The starting design was an antibody Fv directed at a gamma-glutamylcyclotransferase from Bacteroidota, and it had no settled way of sitting on that target: the modelling could not place it with confidence. All the structures and binding effects described here were computed, and none was measured.

Target: MRDLASIPALIIYGSLAPGESNHSVMDPIKGEWKKATIKGKLQEGGWGSSLGYNGFIPVSSEDAETINCYVLFSEDLPANWDYLDEFEGDGYRRIQTEYELENDQKGIGFIYALNE

Starting design: VH: QVQLVQSGAEVKKPGSSVKVSCKASGGHFSIRNFHWVRQAPGQGLEWMGIIDVVLGTAYYNQRFKGRVTITADESTSTAYMELSSLRSEDTAVYYCARGMNPQNIGSAFDVWGQGTLVTVSS VL: DIVMTQTPLSLSVTPGQPASISCRSSQSLLGSDGITYLHWYLQKPGQSPQLLIYEVSNRFSGVPDRFSGSGSGTDFTLKISRVEAEDVGVYYCMQGLELPFTFGQGTKLEIK

Here is the predicted structure of the unmutated complex.
């Protein structure tokens, strides 16, 4: 049984999520999708806002809101970071933040946050 | 280094069709949008249409009245523009161009092909 | 269709002098996302167009800082603080707010 902490993880809160408009971009990247939450803030910005999605901003715990998201666990992620970085564009940067799964398990994953 | 390389110049008769290719190298073709723009001799730029490769959807300038078809082949990283029922006023240089932002079709065009001269004469 | 009107259509400038090109749209180019969809291109003689300025005022990579863009709503300006010989060509504004995307008529810049 694999330890999820050892598998590369991408936190997805916008159009790439299951059922959302750009989910097919994730088709080349095989993995396991789990529902989760993250702490932070969604702020209007970046190119995605014209599609009805906001961008993630890390904030202090005092200002943080709980945001529903998915985490994709995939060994394919390291080979596809340049593909994903290109899709998100210069309006976003890839950083790390903590997620919490529905079973209360916590971990660290990558997320595309708004660039300042 | 993203490049767009177009097919060579063509001479066509009125009433025929032309299909211009635009091969991308560098970047990730499958997540991009590609535009077609033409320029008649001594004239300005005219937008013809776009293919959004992620969605597989094309949008056209209605002034071409269904004469233009824009497609993409992900396996060869090549976009195509076909213009049918050619007239002498279709003589122009045809450019392909890549949209700067994959997620916004209204973004600027950051990479342009070299252009393809299509001459329509009897 | 959004009509894009450039003035002047032709400009002859002494090297080292400033140049200014106006672009006016028939309606506001401000999108609901807060982005203003106005872009500038240069087509040098015998070449394909190249991106200069995107979203009103952002210089594209490799574009010299003597080029600047400004404006809002329906009125936009491209400025060249000191024109050089390599700046000759035709300048186009373009709107990306609504389909069909449309260009201005172009402004031909020549060296006096």
């Amino acid at each position: 049984m694999r330890d999820l902490a050892s598998i590369p993880a991408l936190i997805i809160y916008g159009s790439l999520a299951p059922g959302e408009s750009n989910h097919s971009v994730m088709d080349p990247i095989k993995g396991e999708w789990k529902k989760a939450t993250i702490k932070g803030k969604l702020q209007e910005g970046g190119w995605g806002s014209s599609l009805g999605y906001n961008g993630f901003i890390p904030v202090s715990s005092e200002d943080a809101e709980t945001i529903n998201c998915y985490v994709l666990f995939s060994e394919d992620l390291p080979a596809n970071w340049d593909y994903l970085d290109e899709f998100e564009g210069d309006g976003y940067r890839r950083i790390q933040t903590e997620y919490e799964l529905e079973n209360d398990q916590k971990g660290i994953g990558f997320i595309y946050a708004l660039n300042e | 280094q993203v490049q767009l390389v177009q097919s060579g110049a063509e001479v066509k008769k009125p009433g025929s069709s032309v299909k211009v290719s635009c091969k991308a190298s560098g970047g990730h073709f499958s997540i991009r949008n590609f535009h077609w723009v033409r320029q008649a001799p001594g004239q300005g730029l005219e937008w013809m249409g776009i293919i959004d490769v992620v969605l597989g959807t094309a949008y056209y300038n209605q002034r071409f009245k269904g004469r233009v078809t824009i497609t993409a082949d992900e396996s060869t990283s090549t976009a195509y523009m076909e213009l049918s029922s050619l007239r002498s006023e279709d003589t122009a240089v045809y450019y392909c161009a890549r949209g700067m932002n994959p997620q916004n079709i209204g973004s600027a065009f950051d990479v342009w092909g070299q252009g393809t001269l299509v001459t329509v004469s009897s | 269709d959004i009509v894009m009107t450039q003035t002047p259509l032709s400009l002859s400038v002494t090297p080292g002098q400033p140049a200014s090109i106006s672009c006016r749209s028939s309606q506001s180019l401000l999108g609901s996302d807060g982005i203003t969809y106005l872009h500038w291109y240069l087509q040098k003689p015998g070449q394909s167009p190249q991106l200069l300025i995107y979203e009103v005022s952002n210089r594209f990579s490799g574009v010299p800082d003597r080029f600047s863009g400004s404006g809002s709503g329906t009125d936009f300006t491209l400025k060249i603080s000191r024109v050089e010989a390599e700046d000759v060509g035709v300048y186009y504004c373009m709107q990306g707010l609504e389909l069909p995307f449309t260009f201005g008529q172009g402004t031909k810049l020549e060296i006096k």

Residues are numbered sequentially along each chain, and those of the antibody are marked heavy or light. Each mutant was compared with the parent, the best design up to that point.

## Mutant 1: heavy L55H and S107F

The first mutant paired heavy L55H in CDR-H2 with heavy S107F in CDR-H3. Without a reliable starting pose, neither old residue had contacts to assign. Together, the swaps were predicted to boost binding greatly, and this mutant became the parent.

Heavy H55 hydrogen-bonded to target N22 and the backbone of target S21, while heavy F107 lay against target W47. A polar ring suited the loop and an aromatic ring suited the tryptophan, so either or both may have helped.

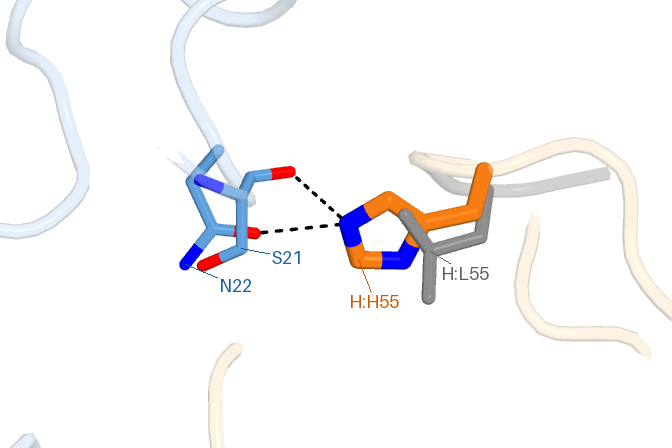
Heavy L55H beside target S21 and N22, with the old side chain gray, the new one orange and the target residues blue. In every panel, a dashed line is a polar contact in that particular model; the description keeps to bonds found in a majority of the models.

## Mutant 2: heavy V54Y

In CDR-H2, heavy V54Y replaced a valine that grazed target N22, S24, V25 and F87. The swap was predicted to destabilize the complex severely. No dependable pose remained, perhaps because tyrosine was too large for the space.

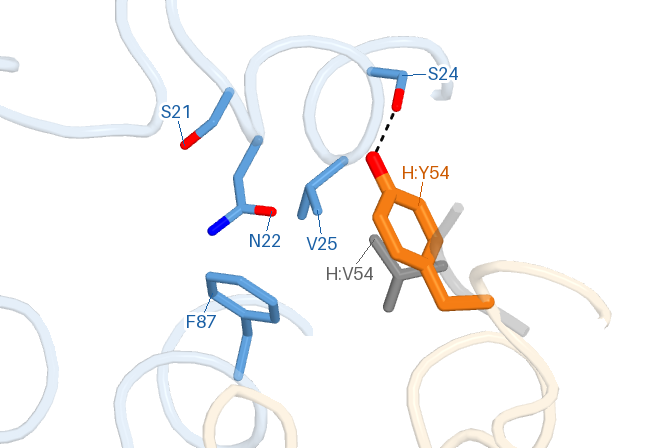
Heavy V54Y among target S21, N22, S24, V25 and F87.

## Mutant 3: heavy H55A and N101I

Heavy H55A changed the histidine bonded to target S21 and N22, and heavy N101I changed a CDR-H3 asparagine that brushed target W47. Predicted binding diminished sharply, and the antibody's placement became uncertain. Alanine cannot make histidine's side-chain hydrogen bonds, but this pair could not show which swap was responsible.

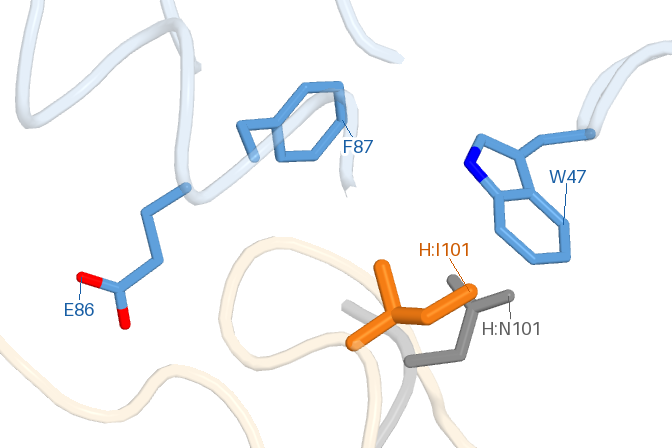
Heavy N101I, overlaid on the parent's pose, near target W47, E86 and F87.

## Mutant 4: heavy H28M

Next came heavy H28M in CDR-H1, where the histidine rested against target Y83 and E86 and hydrogen-bonded to the latter through its own backbone. The modelled complex was strongly destabilized, leaving no trustworthy pose. A flexible methionine may have been a poor substitute for a flat ring against this helix.

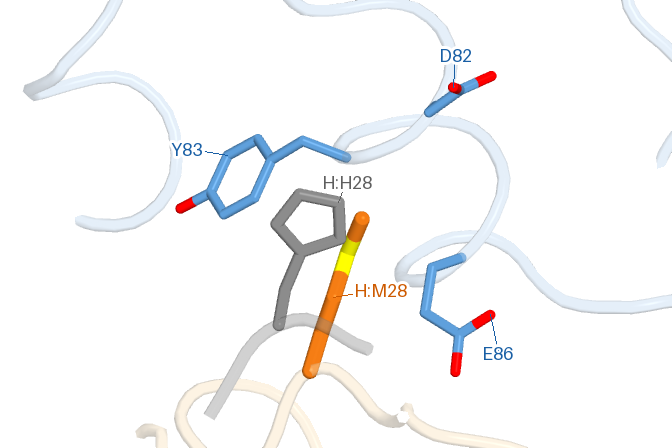
Heavy H28M alongside target D82, Y83 and E86.

## Mutant 5: heavy Q103V

Heavy Q103V altered a CDR-H3 glutamine that leaned on target F87 and hydrogen-bonded to its backbone. This was predicted to diminish binding. Valine packed against target W47, L51 and F87, but the added hydrophobic contact apparently did not repay the lost hydrogen bond.

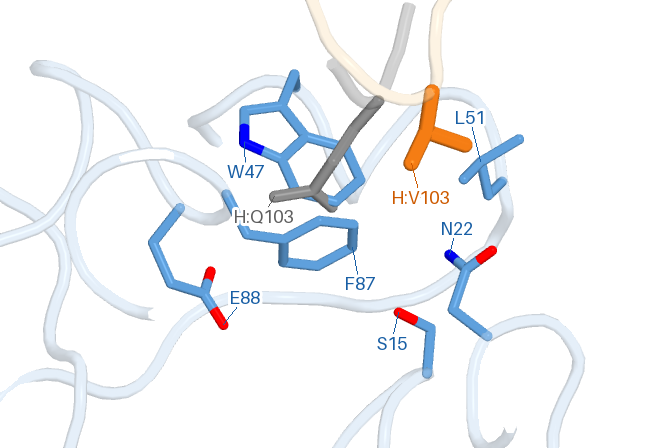
Heavy Q103V with nearby target residues, including W47, L51 and F87.

## Mutant 6: heavy H28D and S30V

Two CDR-H1 swaps came together: heavy H28D, at the histidine lying on target Y83 and E86, and heavy S30V, at a serine just reaching target Y83. The prediction was a heavily destabilized complex with no clear pose. Aspartate may have been repelled by target E86, though its effect could not be separated from the valine's.

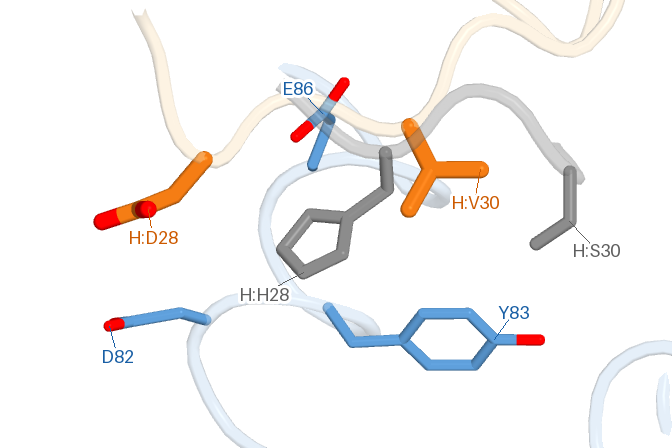
Heavy H28D and S30V, overlaid on the parent's pose, with target D82, Y83 and E86.

## Mutant 7: heavy R32S and R98N

Heavy R32S in CDR-H1 and heavy R98N in CDR-H3 replaced two arginines, each salt-bridged to target E86. The pair was predicted to diminish binding drastically, and the antibody could no longer be placed reliably. Removing both positive charges probably cost it an anchor on that glutamate.

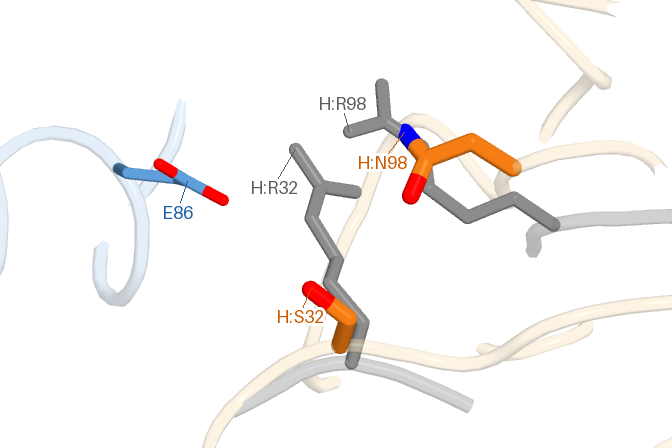
Heavy R32S and R98N around target E86.

## Mutant 8: heavy N101I

Heavy N101I was then tried alone, at the asparagine that lightly touched target W47. It was predicted to destabilize the complex greatly, again without a settled pose. This swap could therefore have accounted for mutant 3 by itself, although the asparagine's faint contact did not explain so large an effect.

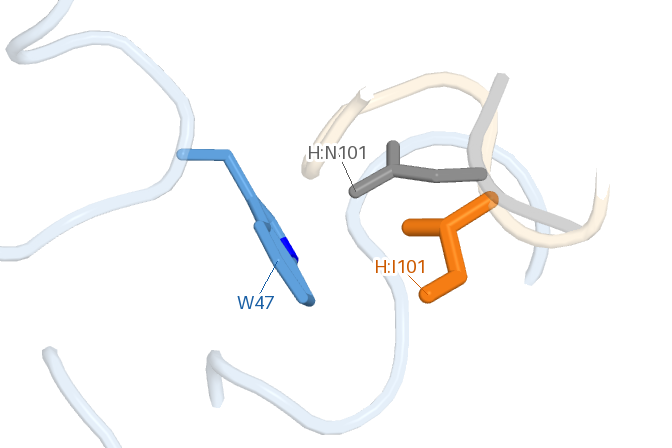
Heavy N101I near target W47, overlaid on the parent's pose.

## Mutant 9: heavy S30R

Heavy S30R put a long, charged side chain where serine had skimmed target Y83. A large boost in binding was predicted, and this mutant became the parent, keeping heavy H55 and F107.

The arginine hydrogen-bonded to target Y83 and the backbone of target S24, and packed against target P28 and Y83. Heavy V54 also settled onto target S24 and V25. Arginine's reach likely let it tie two stretches of the target together.

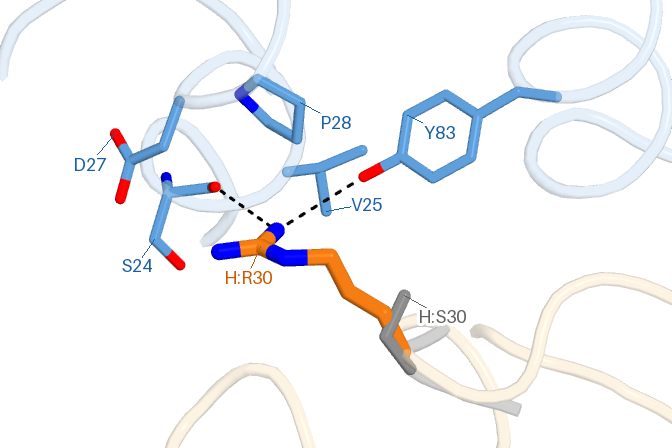
Heavy S30R amid target S24, V25, D27, P28 and Y83.

## Mutant 10: heavy V54N and light D33N

Heavy V54N changed the valine now seated on target S24 and V25, while light D33N changed a CDR-L1 aspartate touching target S50. The combination was predicted to destabilize the complex.

Heavy N54 hydrogen-bonded to target N22 and S24, and light N33 stayed against target S50. Lost hydrophobic packing, or the lost charge, may have outweighed the new bonds.

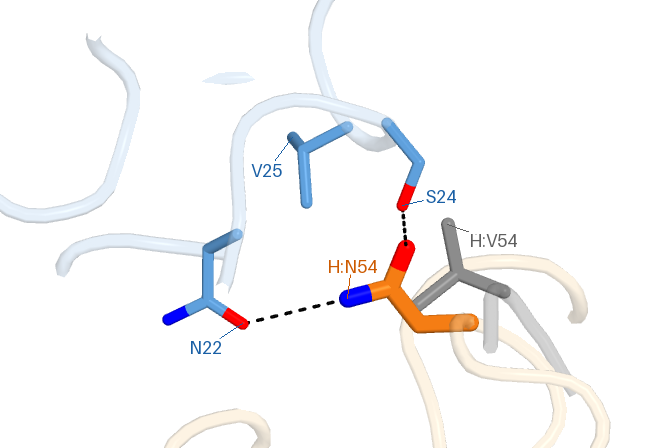
Heavy V54N next to target N22, S24 and V25.

## Mutant 11: heavy G27A

Heavy G27A added a methyl group to a CDR-H1 glycine that grazed target E86. Binding was predicted to diminish. Alanine made no lasting contact, and target E86 lost both its hydrogen bond with the heavy H28 backbone and its salt bridge with heavy R98. Glycine may have allowed a loop shape that supported those interactions.

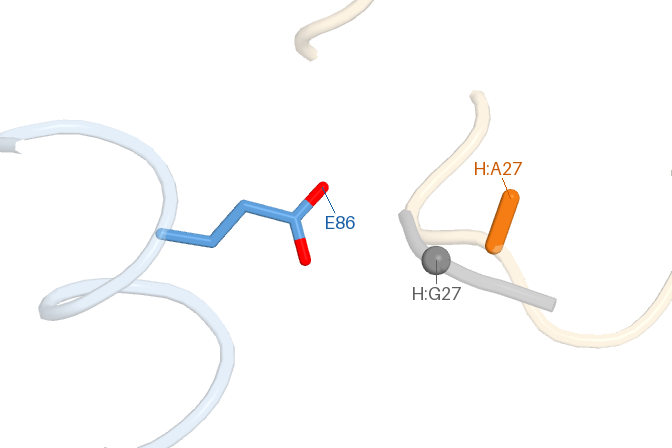
Heavy G27A beside target E86.

## Mutant 12: heavy Q103Y

Heavy Q103Y revisited the glutamine that packed against target F87 and bonded to its backbone. The computed complex was greatly destabilized. Tyrosine lay against target W47 and F87 without that hydrogen bond, and heavy F107 lost its packing on target W47. The two rings may have competed for the same tryptophan.

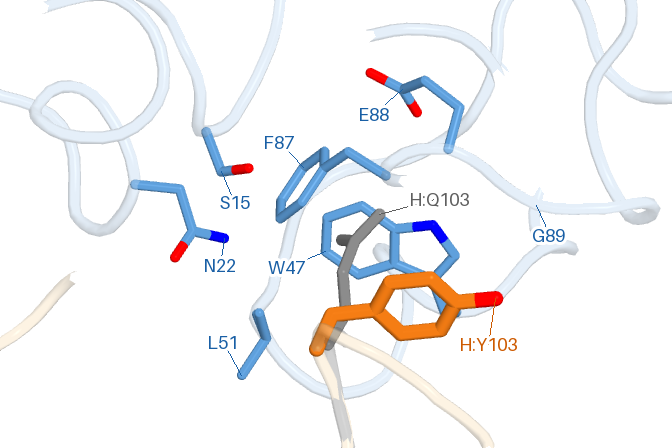
Heavy Q103Y with surrounding target residues, including W47, L51 and F87.

## Mutant 13: heavy G27H and H55N

Heavy G27H replaced the glycine brushing target E86, and heavy H55N replaced the histidine bonded to target S21 and N22. Together they were predicted to diminish binding.

Heavy H27 still only grazed target E86, and heavy N55 bonded to target S24 instead of the loop. Heavy Q103 gained contact with target W47, but the heavy R98 salt bridge disappeared, as in mutant 11. Either swap could have contributed.

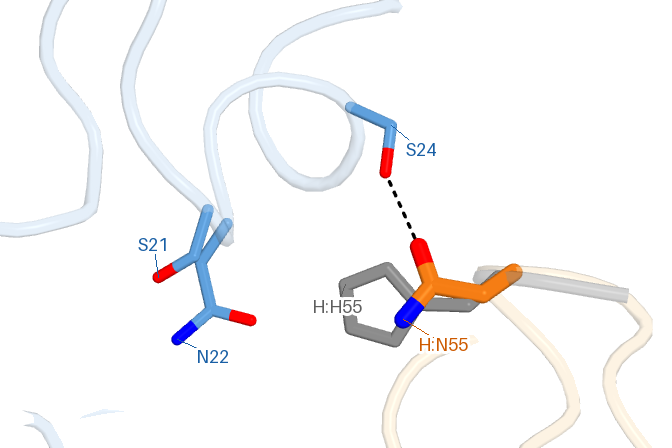
Heavy H55N near target S21, N22 and S24.

## Mutant 14: heavy R32W

Heavy R32W exchanged an arginine that both packed against target E86 and formed a salt bridge with it. The swap was predicted to destabilize the complex.

Tryptophan kept the packing and made a hydrogen bond there, while heavy Q103 reached target W47 and heavy N104 bonded to target S50. However, heavy R98 also lost its salt bridge, and heavy I31 lost its packing on target V25. The neutral contacts apparently could not replace the charge pairing.

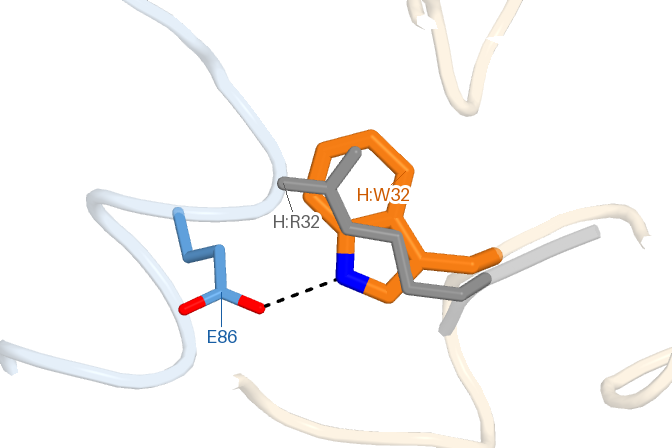
Heavy R32W next to target E86.

## Mutant 15: heavy R30G

Heavy R30G removed the side chain spanning target S24, P28 and Y83. Predicted binding diminished steeply. Glycine made no consistent contact, and heavy V54 lost its packing on target S24, although light I35 picked up target W47. This supported the idea that the arginine held this side of the interface together.

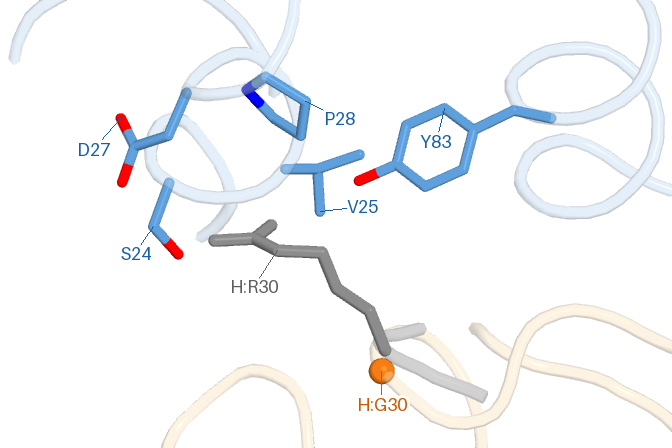
Heavy R30G with target S24, V25, D27, P28 and Y83.

## Mutant 16: heavy H28Y and H55L

Heavy H28Y changed the histidine on target Y83 and E86, and heavy H55L restored leucine where histidine had bonded to target S21 and N22. The pair was predicted to destabilize the complex, and the pose shifted.

Heavy Y28 kept the old contacts and added target D82, whereas heavy L55 merely brushed target S21 and S24. The missing loop hydrogen bonds were a plausible cause, but neither swap was tested alone.

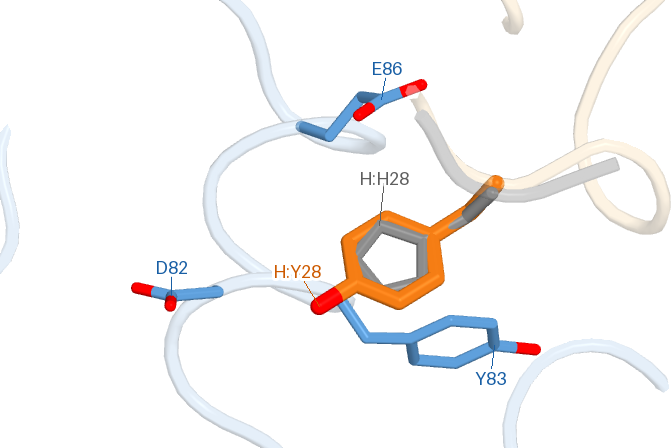
Heavy H28Y alongside target D82, Y83 and E86.

## What the predictions favored

The best design was mutant 9, carrying heavy S30R, H55 in place of leucine, and F107 in place of serine. It was predicted to bind far better than the start, with moderate confidence in the modelled interface.

Final design: VH: QVQLVQSGAEVKKPGSSVKVSCKASGGHFRIRNFHWVRQAPGQGLEWMGIIDVVHGTAYYNQRFKGRVTITADESTSTAYMELSSLRSEDTAVYYCARGMNPQNIGFAFDVWGQGTLVTVSS VL: DIVMTQTPLSLSVTPGQPASISCRSSQSLLGSDGITYLHWYLQKPGQSPQLLIYEVSNRFSGVPDRFSGSGSGTDFTLKISRVEAEDVGVYYCMQGLELPFTFGQGTKLEIK

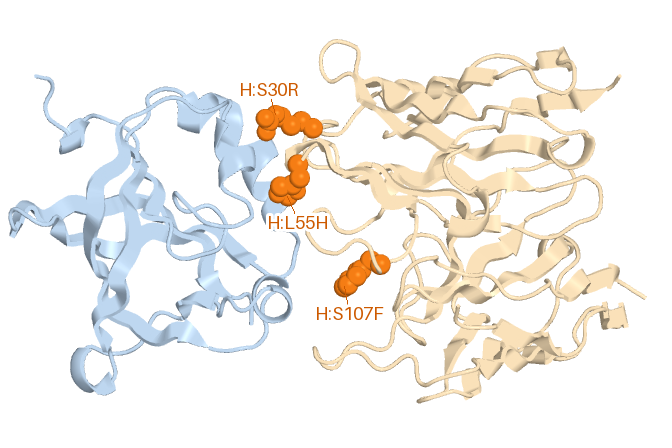
The whole final complex, with the target pale blue, the binder pale orange and the side chains that differ from the start as orange spheres.

The predictions favored a binder that gripped the target's helical Y83, E86 and F87 with its heavy chain. Target E86 called for positive charge from heavy R32 and R98, with the heavy H28 ring beside it and glycine at heavy 27. A long, hydrogen-bonding arginine at heavy 30 linked target Y83 to target S24. Heavy I31 and P102 packed against target F87, whose backbone was best served by glutamine at heavy 103.

Around that core, the preferred design had a compact valine at heavy 54, a hydrogen-bonding histidine at heavy 55 for target S21 and N22, and an aromatic heavy F107 for target W47, though the last two were only introduced together. Light D33 added a contact with target S50.

The changes to avoid, by these predictions, were neutralizing the arginines, enlarging heavy G27, putting methionine at heavy 28 or a bulky ring at heavy 54, and trading heavy N101 or Q103 for hydrophobic side chains. Extra contacts repeatedly failed to make up for a lost salt bridge or a lost hydrogen bond to the target's backbone.